The binder covered a surface of delta-aminolevulinic acid dehydratase made up of two exposed strand edges, the helix at the C-terminal end of the sequence, and a patch near the N-terminus. Much of this surface was hydrophobic, with charged residues around the rim. All structures and outcomes here were computed, and none has been tested in the lab.

Target sequence: MMDGRIGAIRDALDSEGFTDVSIVSYAAKYASSFYGPFRGALDSAPRETSRAPRDKKTYQMDPGNAREAIREAAADVDEGADMLLVKPGVPYLDIIRLLHESFYIPVAAYHVSGEYAMIKAAAQRGWIDEKQVVLETLLCLKRAGATSILTYYALEAAKWMQE

Starting binder: MTLDEVFERLEELEEEFVAEHLDDDDDDDDVQLMVLVDDDGILGIGVSPVEGDPRPGRALRFERDEDGEITVDEHEFIIVDNN

Predicted structure:
Amino acid sequence: MMDGRIGAIRDALDSEGFTDVSIVSYAAKYASSFYGPFRGALDSAPRETSRAPRDKKTYQMDPGNAREAIREAAADVDEGADMLLVKPGVPYLDIIRLLHESFYIPVAAYHVSGEYAMIKAAAQRGWIDEKQVVLETLLCLKRAGATSILTYYALEAAKWMQE
Amino acid sequence: MTLDEVFERLEELEEEFVAEHLDDDDDDDDVQLMVLVDDDGILGIGVSPVEGDPRPGRALRFERDEDGEITVDEHEFIIVDNN
């Protein structure tokens, strides 16, 4: 069946004249303990409006499952995705590599809030050099095959790479 | 446009996206900046879409000519969870 959700979105965008909008598909969105700490850090005080439901469900893959990523990505590509996204980033370098080798469209990596927080905490303790570790992390993601990297370090990394 | 002006524009985009979502729905915000890389360095930077927000993400893709001039193309993108 070639008429999945991505295909329907592609058709709707084209019929409305939005042919220049890129579609990035979560080919591998893993269930992970690396999510969440950044959201908590941004909310410094409880508010009554935060009673909103937190059940915006998305499909999340079992961390032990590599082959499902290939099957999902193949369907996404057939339906017209412009880029494949793997989330989280560093713990799933093998998946980034696998998708890069298996498909011809670009792969993006999502360097999530837990990965950011671990670097930040270690750097604050003086255990690592923050700049060197961040640039090495981005290099590893690139080496695995990611050409776009979502990271809370994006502005700092961009400035560091231009030095 | 200078590189400093590109970074100022990206900081404005980040503030626009983050400030709007933190005010009303801070536990569900998922704003993420991104870098676009190639073998020669950074091709661009952007702001990812936030889940639950209909606004597409924005990526500023840039090229640097031999004179140091930066041209910037702003593109829209969406992220889809197709399963």

In the starting model, the binder's first strand paired with the target's backbone at Thr147, Ile149 and Thr151, while its fourth strand paired with Ser22, Val24 and Tyr26. Its helix lay against the target's helix from Leu155 to Gln162. All replacements below are in the binder, and each mutant was built from the current lead and compared with it.

V35I made the modelled interaction stronger and became the current lead. In the first strand, Val35 had formed a backbone hydrogen bond with the target's Ile149 and touched Ile149 and Ala154. Isoleucine kept that bond and the Ala154 contact, and reached the target's Leu138. Its extra carbon probably filled a little spare hydrophobic space while preserving the beta branching that suits a strand.

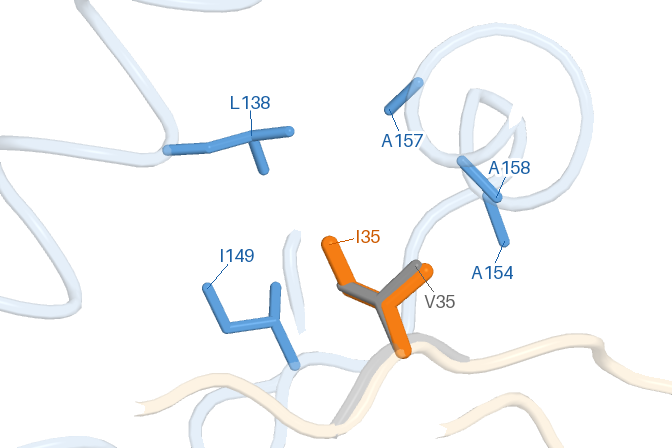
V35I near the target's Leu138, Ile149 and Ala154, with the old side chain gray, the new one orange and target residues blue. These views use one predicted model apiece and draw its polar contacts as dashes; the description keeps to bonds found in a majority of the models.

With V37Q+F77E, the modelled interaction became far weaker. Val37, in the first strand, had rested against the target's Lys142 and Thr147, and Phe77, in the fourth, against Ser22 and Val24. The mutant could not be placed reliably, so its contacts are unknown. Putting polar groups on both pairing strands may have cost nonpolar burial, but either replacement could have been responsible.

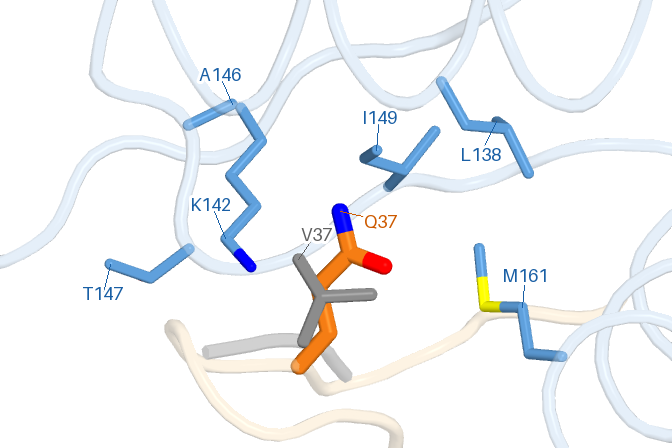
V37Q with the target's Leu138, Lys142, Thr147 and Met161.

E14D+I35F weakened the predicted interaction. Position 14, in the binder's helix, had no consistent contact before or after. Phe35 kept its backbone bond and touched more of the target than isoleucine had, adding Ile149, Thr151 and Ala157, while the binder's Ile45 lost the target's Leu155. The ring may have been too bulky, though E14D could also have contributed. More contacts did not make a better design here.

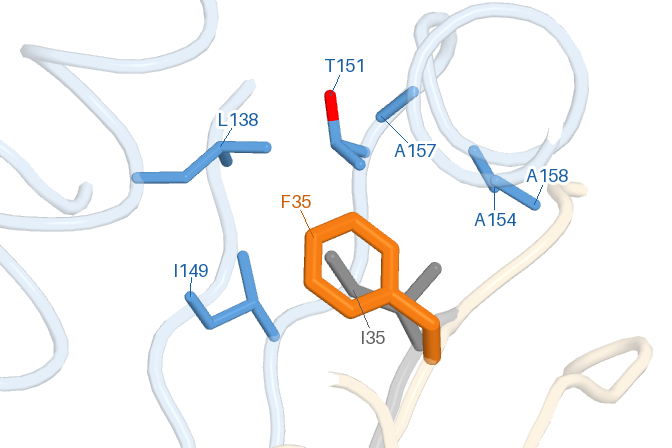
I35F among the target's Leu138, Ile149, Thr151, Ala154 and Ala157.

E14Y+E51D left the modelled interaction essentially unchanged and was not kept. Tyr14 found no partner. In a binder loop, Asp51 preserved the glutamate's salt bridges to the target's Lys29 and Lys87, but the shorter side chain no longer lay against Tyr26 and Lys29. Keeping the negative charge may have been enough at this position.

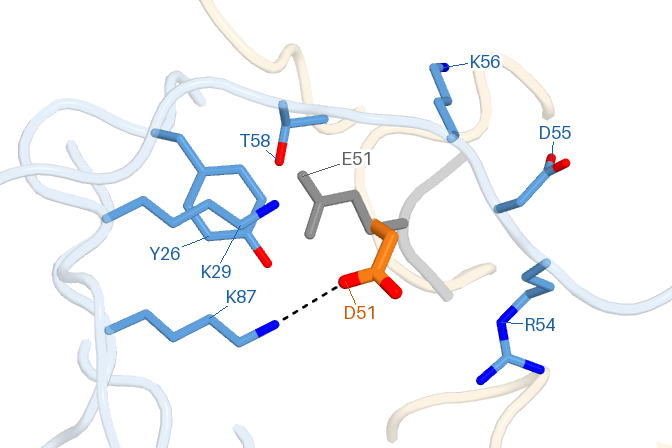
E51D beside the target's Tyr26, Lys29 and Lys87.

A stronger modelled interaction came from L36Q+I78V, which took over as the current lead. Position 36, in the first strand, only grazed the target's Thr147 and Ser148 with either side chain. In the fourth strand, Val78 kept the backbone bonds to the target's Ser22 and Val24 and the contact with Ile23, and added Val21. The smaller residue may have let the strand settle more comfortably, but neither replacement was tested alone.

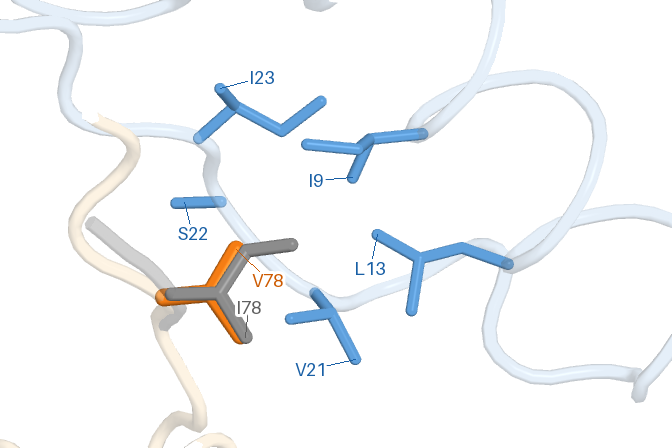
I78V next to the target's Val21, Ser22 and Ile23.

For I45L+E76L, the predicted interaction strengthened, and both replacements were carried forward. The immediate contacts did not explain the gain. Leu45, in the second strand, still touched the target's Ala158, and Leu76, in the fourth, still touched Val21 and bonded to the backbone of Ser22. Leucine is plausibly a better neighbor for Val21 than a charged glutamate, although the credit belongs to the pair.

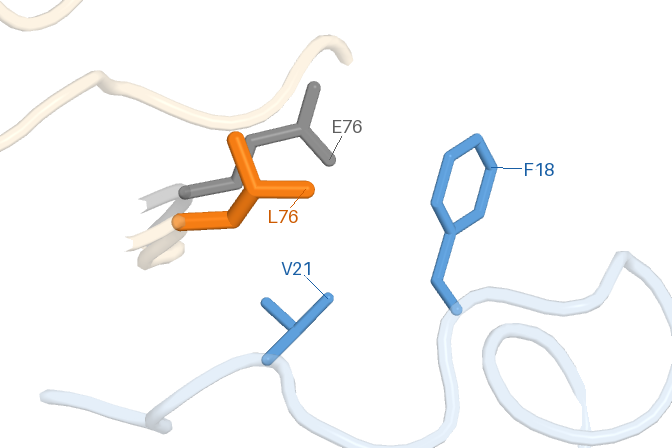
E76L near the target's Phe18 and Val21.

D25Y+D28I+Q32I gave a stronger modelled interaction and became the current lead. Neither Tyr25 nor Ile28, both in a binder loop, held a consistent contact. In the first strand, Gln32 had hydrogen bonded to the target's Tyr110 and touched Tyr110 and Leu150. Isoleucine gave up the bond but nestled among Tyr110, Leu150, Thr151 and Tyr152, a largely nonpolar and aromatic patch. The binder's Ser48 also came into contact with the target's Leu150. This mutant alone could not show which replacement mattered.

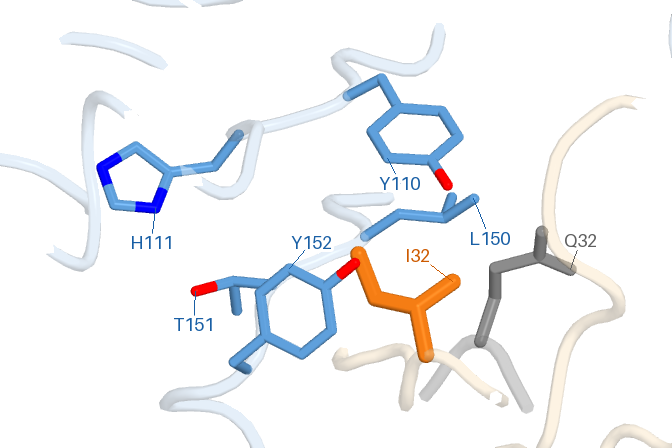
Q32I among the target's Tyr110, Leu150, Thr151 and Tyr152.

Under V31I+I32Q, the predicted interaction weakened sharply. The loop residue Val31 had only brushed the target's Tyr152, and Ile31 held no contact. The restored Gln32 regained its hydrogen bond to the target's Tyr110 but lost Thr151 and Tyr152, and the binder's Ser48 came away from Leu150. This suggested that the bond was poor compensation for hydrophobic contact.

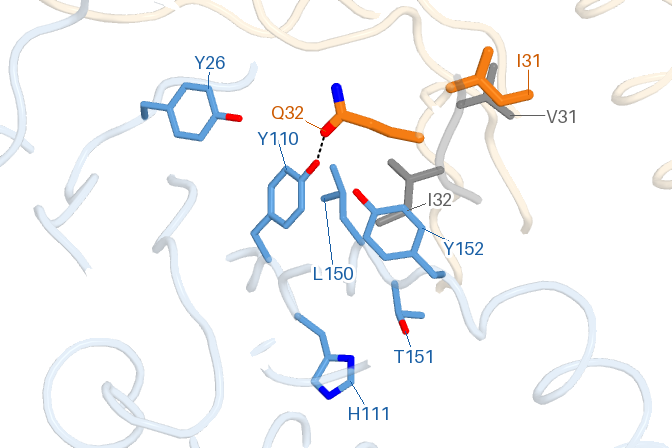
I32Q and V31I near the target's Tyr110, Leu150 and Tyr152.

L45F+I79T produced a weaker modelled interaction. Phe45 still met the target's Ala158, and Thr79, in the fourth strand, still met Tyr26. Nearby, the binder's Phe7 lost the target's Leu155 and its Ile35 lost Ala154. The larger ring may have disturbed the fit against the target's helix, or threonine may have been too polar a cover for Tyr26.

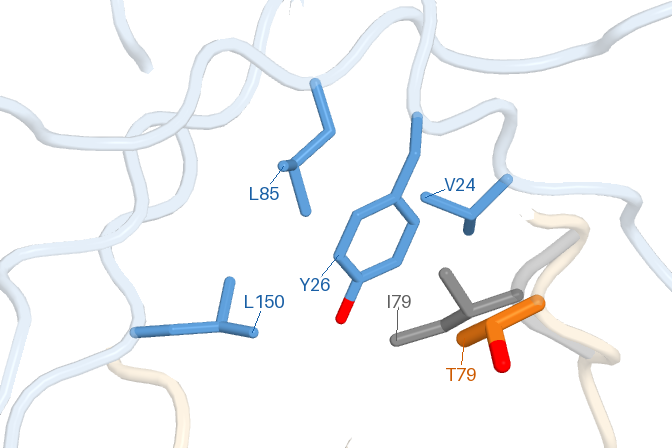
I79T with the target's Val24, Tyr26, Leu85 and Leu150.

V18K+S48V made no real difference to the predicted interaction, so the current lead stayed. Position 18, in the binder's helix, remained out of contact. In the second strand, Val48 touched the target's Leu150 just as serine had, and the extra hydrophobicity brought no evident benefit.

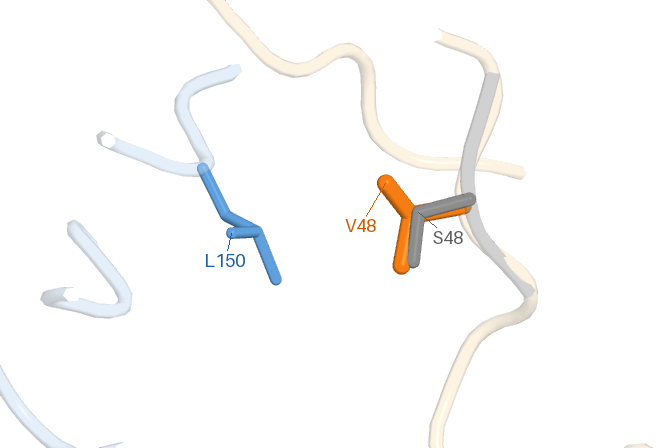
S48V beside the target's Leu150.

The modelled interaction was much weaker with V31I+I32Q+R55A. Neither Ile31 nor the loop residue Ala55 engaged the target. This time Gln32 touched the same target residues as isoleucine had, so its list of neighbors did not explain the loss. Burying a polar amide there without a hydrogen bond may have been costly, and the binder's Ser48 again lost the target's Leu150.

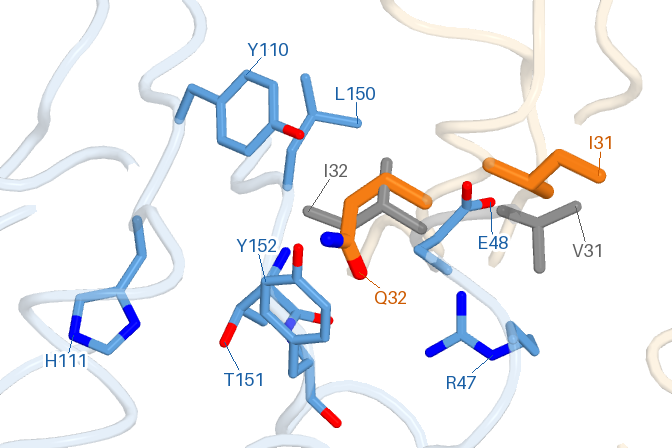
I32Q and V31I with the target's Tyr110, Leu150, Thr151 and Tyr152.

I32Q+R64Q also weakened the modelled interaction. Position 64, in the third strand, had no consistent target contact with either residue. Gln32 bonded to the target's Tyr110 and stayed against Leu150, but no longer reached Thr151 or Tyr152, which pointed to position 32 as the likelier cause.

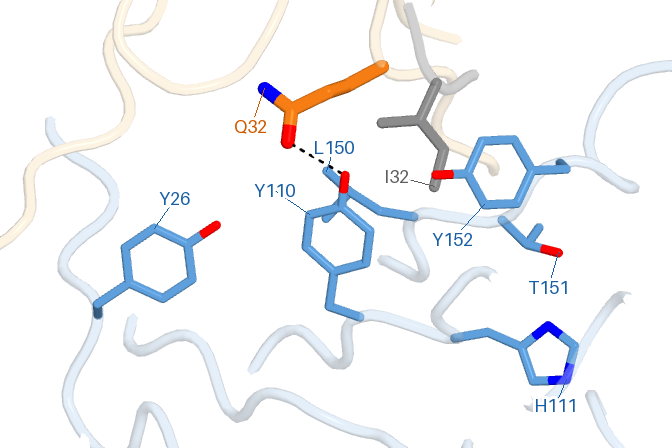
I32Q near the target's Tyr110, Leu150 and Tyr152.

R64Q by itself left the predicted interaction about where it was, and it was not adopted. Gln64 stayed clear of the target, as arginine had. The previous mutant's loss was therefore hard to blame on this replacement.

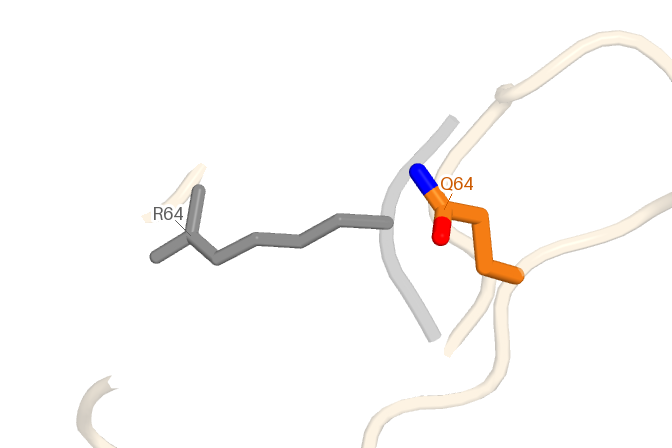
R64Q, with the old binder laid onto the new pose and no target residue close enough to be drawn.

I32Q on its own made the modelled interaction far weaker. Glutamine again exchanged contact with the target's Thr151 and Tyr152 for a hydrogen bond to Tyr110. The binder's Glu11, Ser48 and Glu51 also lost close contact with the target's Leu155, Leu150 and Lys29, respectively. This isolated the value of Ile32, and suggested that filling this patch helped seat other parts of the binder.

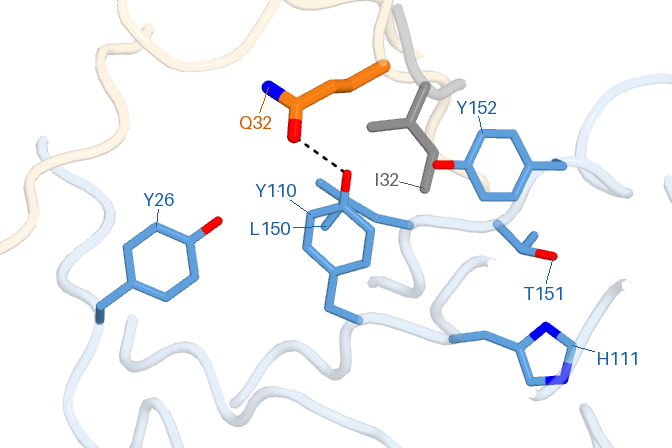
I32Q with the target's Tyr110, Leu150, Thr151 and Tyr152.

With I32Q+P49L+I70V, the predicted interaction was much weaker too. Positions 49, in a loop, and 70, in the fourth strand, had no regular partner before or after. Gln32 held on to only Tyr110 of the target, losing even Leu150. The reversion at position 32 was probably enough to account for the result.

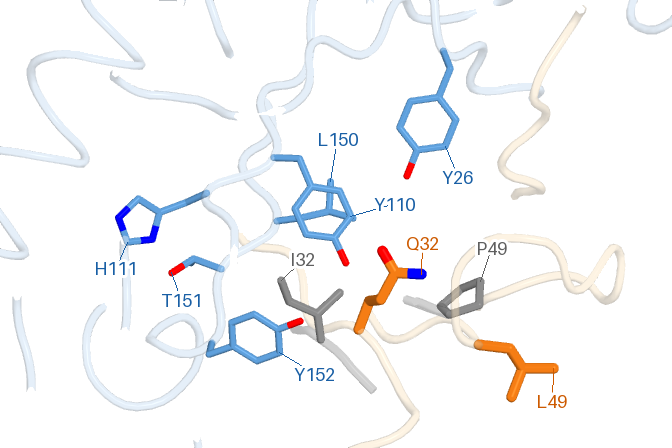
I32Q and P49L near the target's Tyr26, Tyr110 and Leu150.

L22M+I32Q+I42T brought a large drop in the modelled interaction. The loop position 22 remained out of contact, and Gln32 now had no consistent partner. In the second strand, Ile42 had lain against the target's Ala158 and Met161, and the smaller, more polar threonine held neither. Since I32Q was so damaging alone, any added cost of I42T remained uncertain.

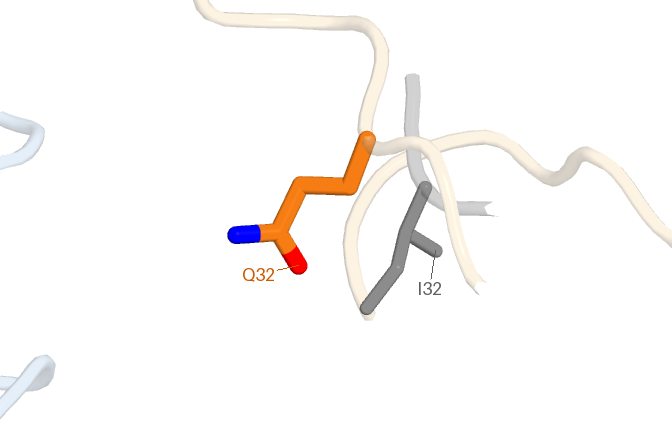
I32Q, with the old binder laid onto the new pose and no target residue near enough to show.

Q36K+R64L+D81E left the predicted interaction far weaker. Lys36 still only skimmed the target's Thr147 and Ser148, and Leu64 touched nothing. In the binder's C-terminal tail, Glu81 kept the aspartate's contact with the target's Tyr26 and its salt bridge to Lys29, and added Thr58. Elsewhere the binder's Glu11, Ser48 and Glu51 lost some close contacts. The replaced residues' own contacts did not explain so large a drop, and no single replacement could be blamed.

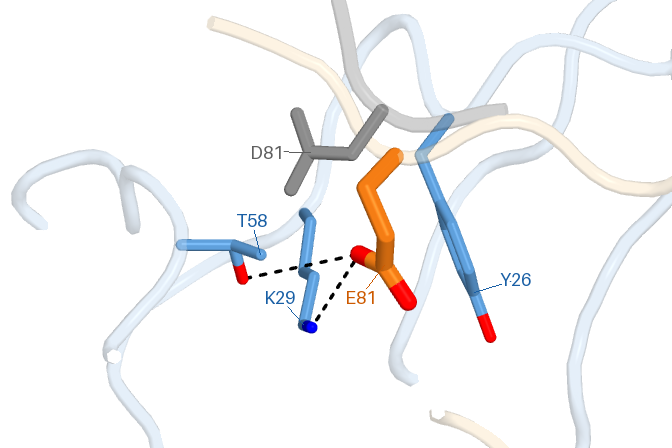
D81E beside the target's Tyr26, Lys29 and Thr58.

E14V weakened the modelled interaction, although neither side chain consistently touched the target. The binder's Glu11 lost the target's Leu155, and its Ser48 lost Leu150. Valine favors helices less than glutamate does, so an indirect effect on the binder's helix is possible, but the contacts gave no direct explanation.

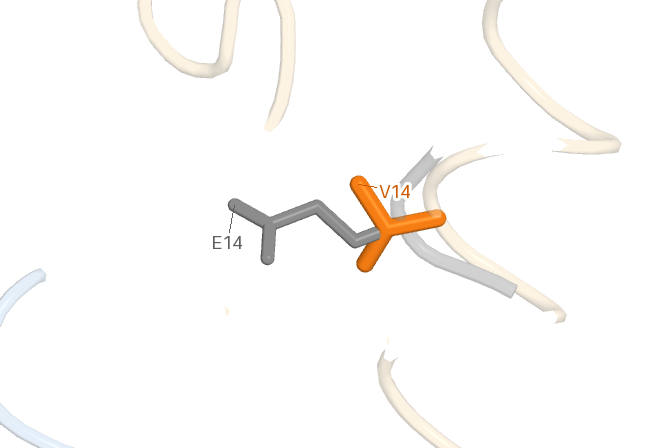
E14V, with no target residue close enough to be drawn.

The best design overall was the one produced by D25Y+D28I+Q32I, which also carried V35I, L36Q+I78V and I45L+E76L. Its modelled interaction was far stronger than that of the starting binder, and its interface was predicted with confidence.

Final binder: MTLDEVFERLEELEEEFVAEHLDDYDDIDDVILMIQVDDDGILGLGVSPVEGDPRPGRALRFERDEDGEITVDEHLFVIVDNN

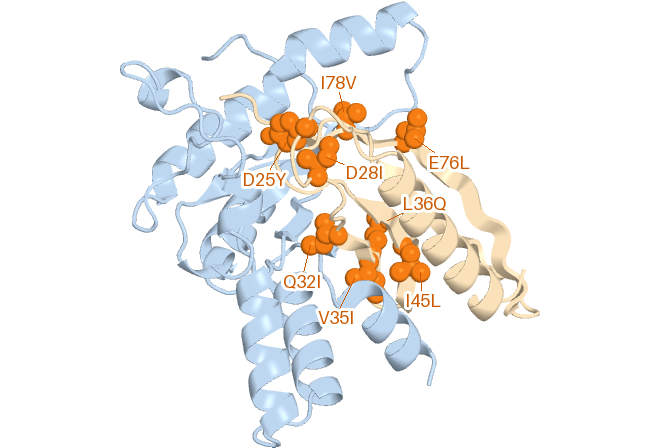
The whole final complex, with the target pale blue, the binder pale orange and the side chains that differ from the start shown as orange spheres.

Taken together, the predictions favored a binder that paired with both exposed strand edges and covered the neighboring surface with medium-sized hydrophobic side chains. Binder positions 33, 35 and 37 bonded to the backbone of the target's Thr151, Ile149 and Thr147, and positions 76, 78 and 80 to Ser22, Val24 and Tyr26. The clearest preferences, each shown by a single replacement, were isoleucine over glutamine at 32, against the target's Tyr110, Leu150 and Tyr152, and isoleucine over valine at 35, near Ala154. Leucine at 45 and 76 and valine at 78 were favored only as parts of combinations. The binder's Phe7, Val37 and Ile42 covered the target's C-terminal helix, while Phe77 and Ile79 covered Val24 and Tyr26. At the rim, acidic binder residues met the target's lysines: Asp39 with Lys142, Asp81 with Lys29, and either acid at 51 with Lys29 and Lys87.

The predictions argued most firmly against glutamine at binder position 32, even when it made a hydrogen bond, and also against valine at 14. With less certainty, because they came in combinations, they disfavored phenylalanine at 35 or 45, polar residues at 37, 42, 77 or 79, and the set Q36K+R64L+D81E.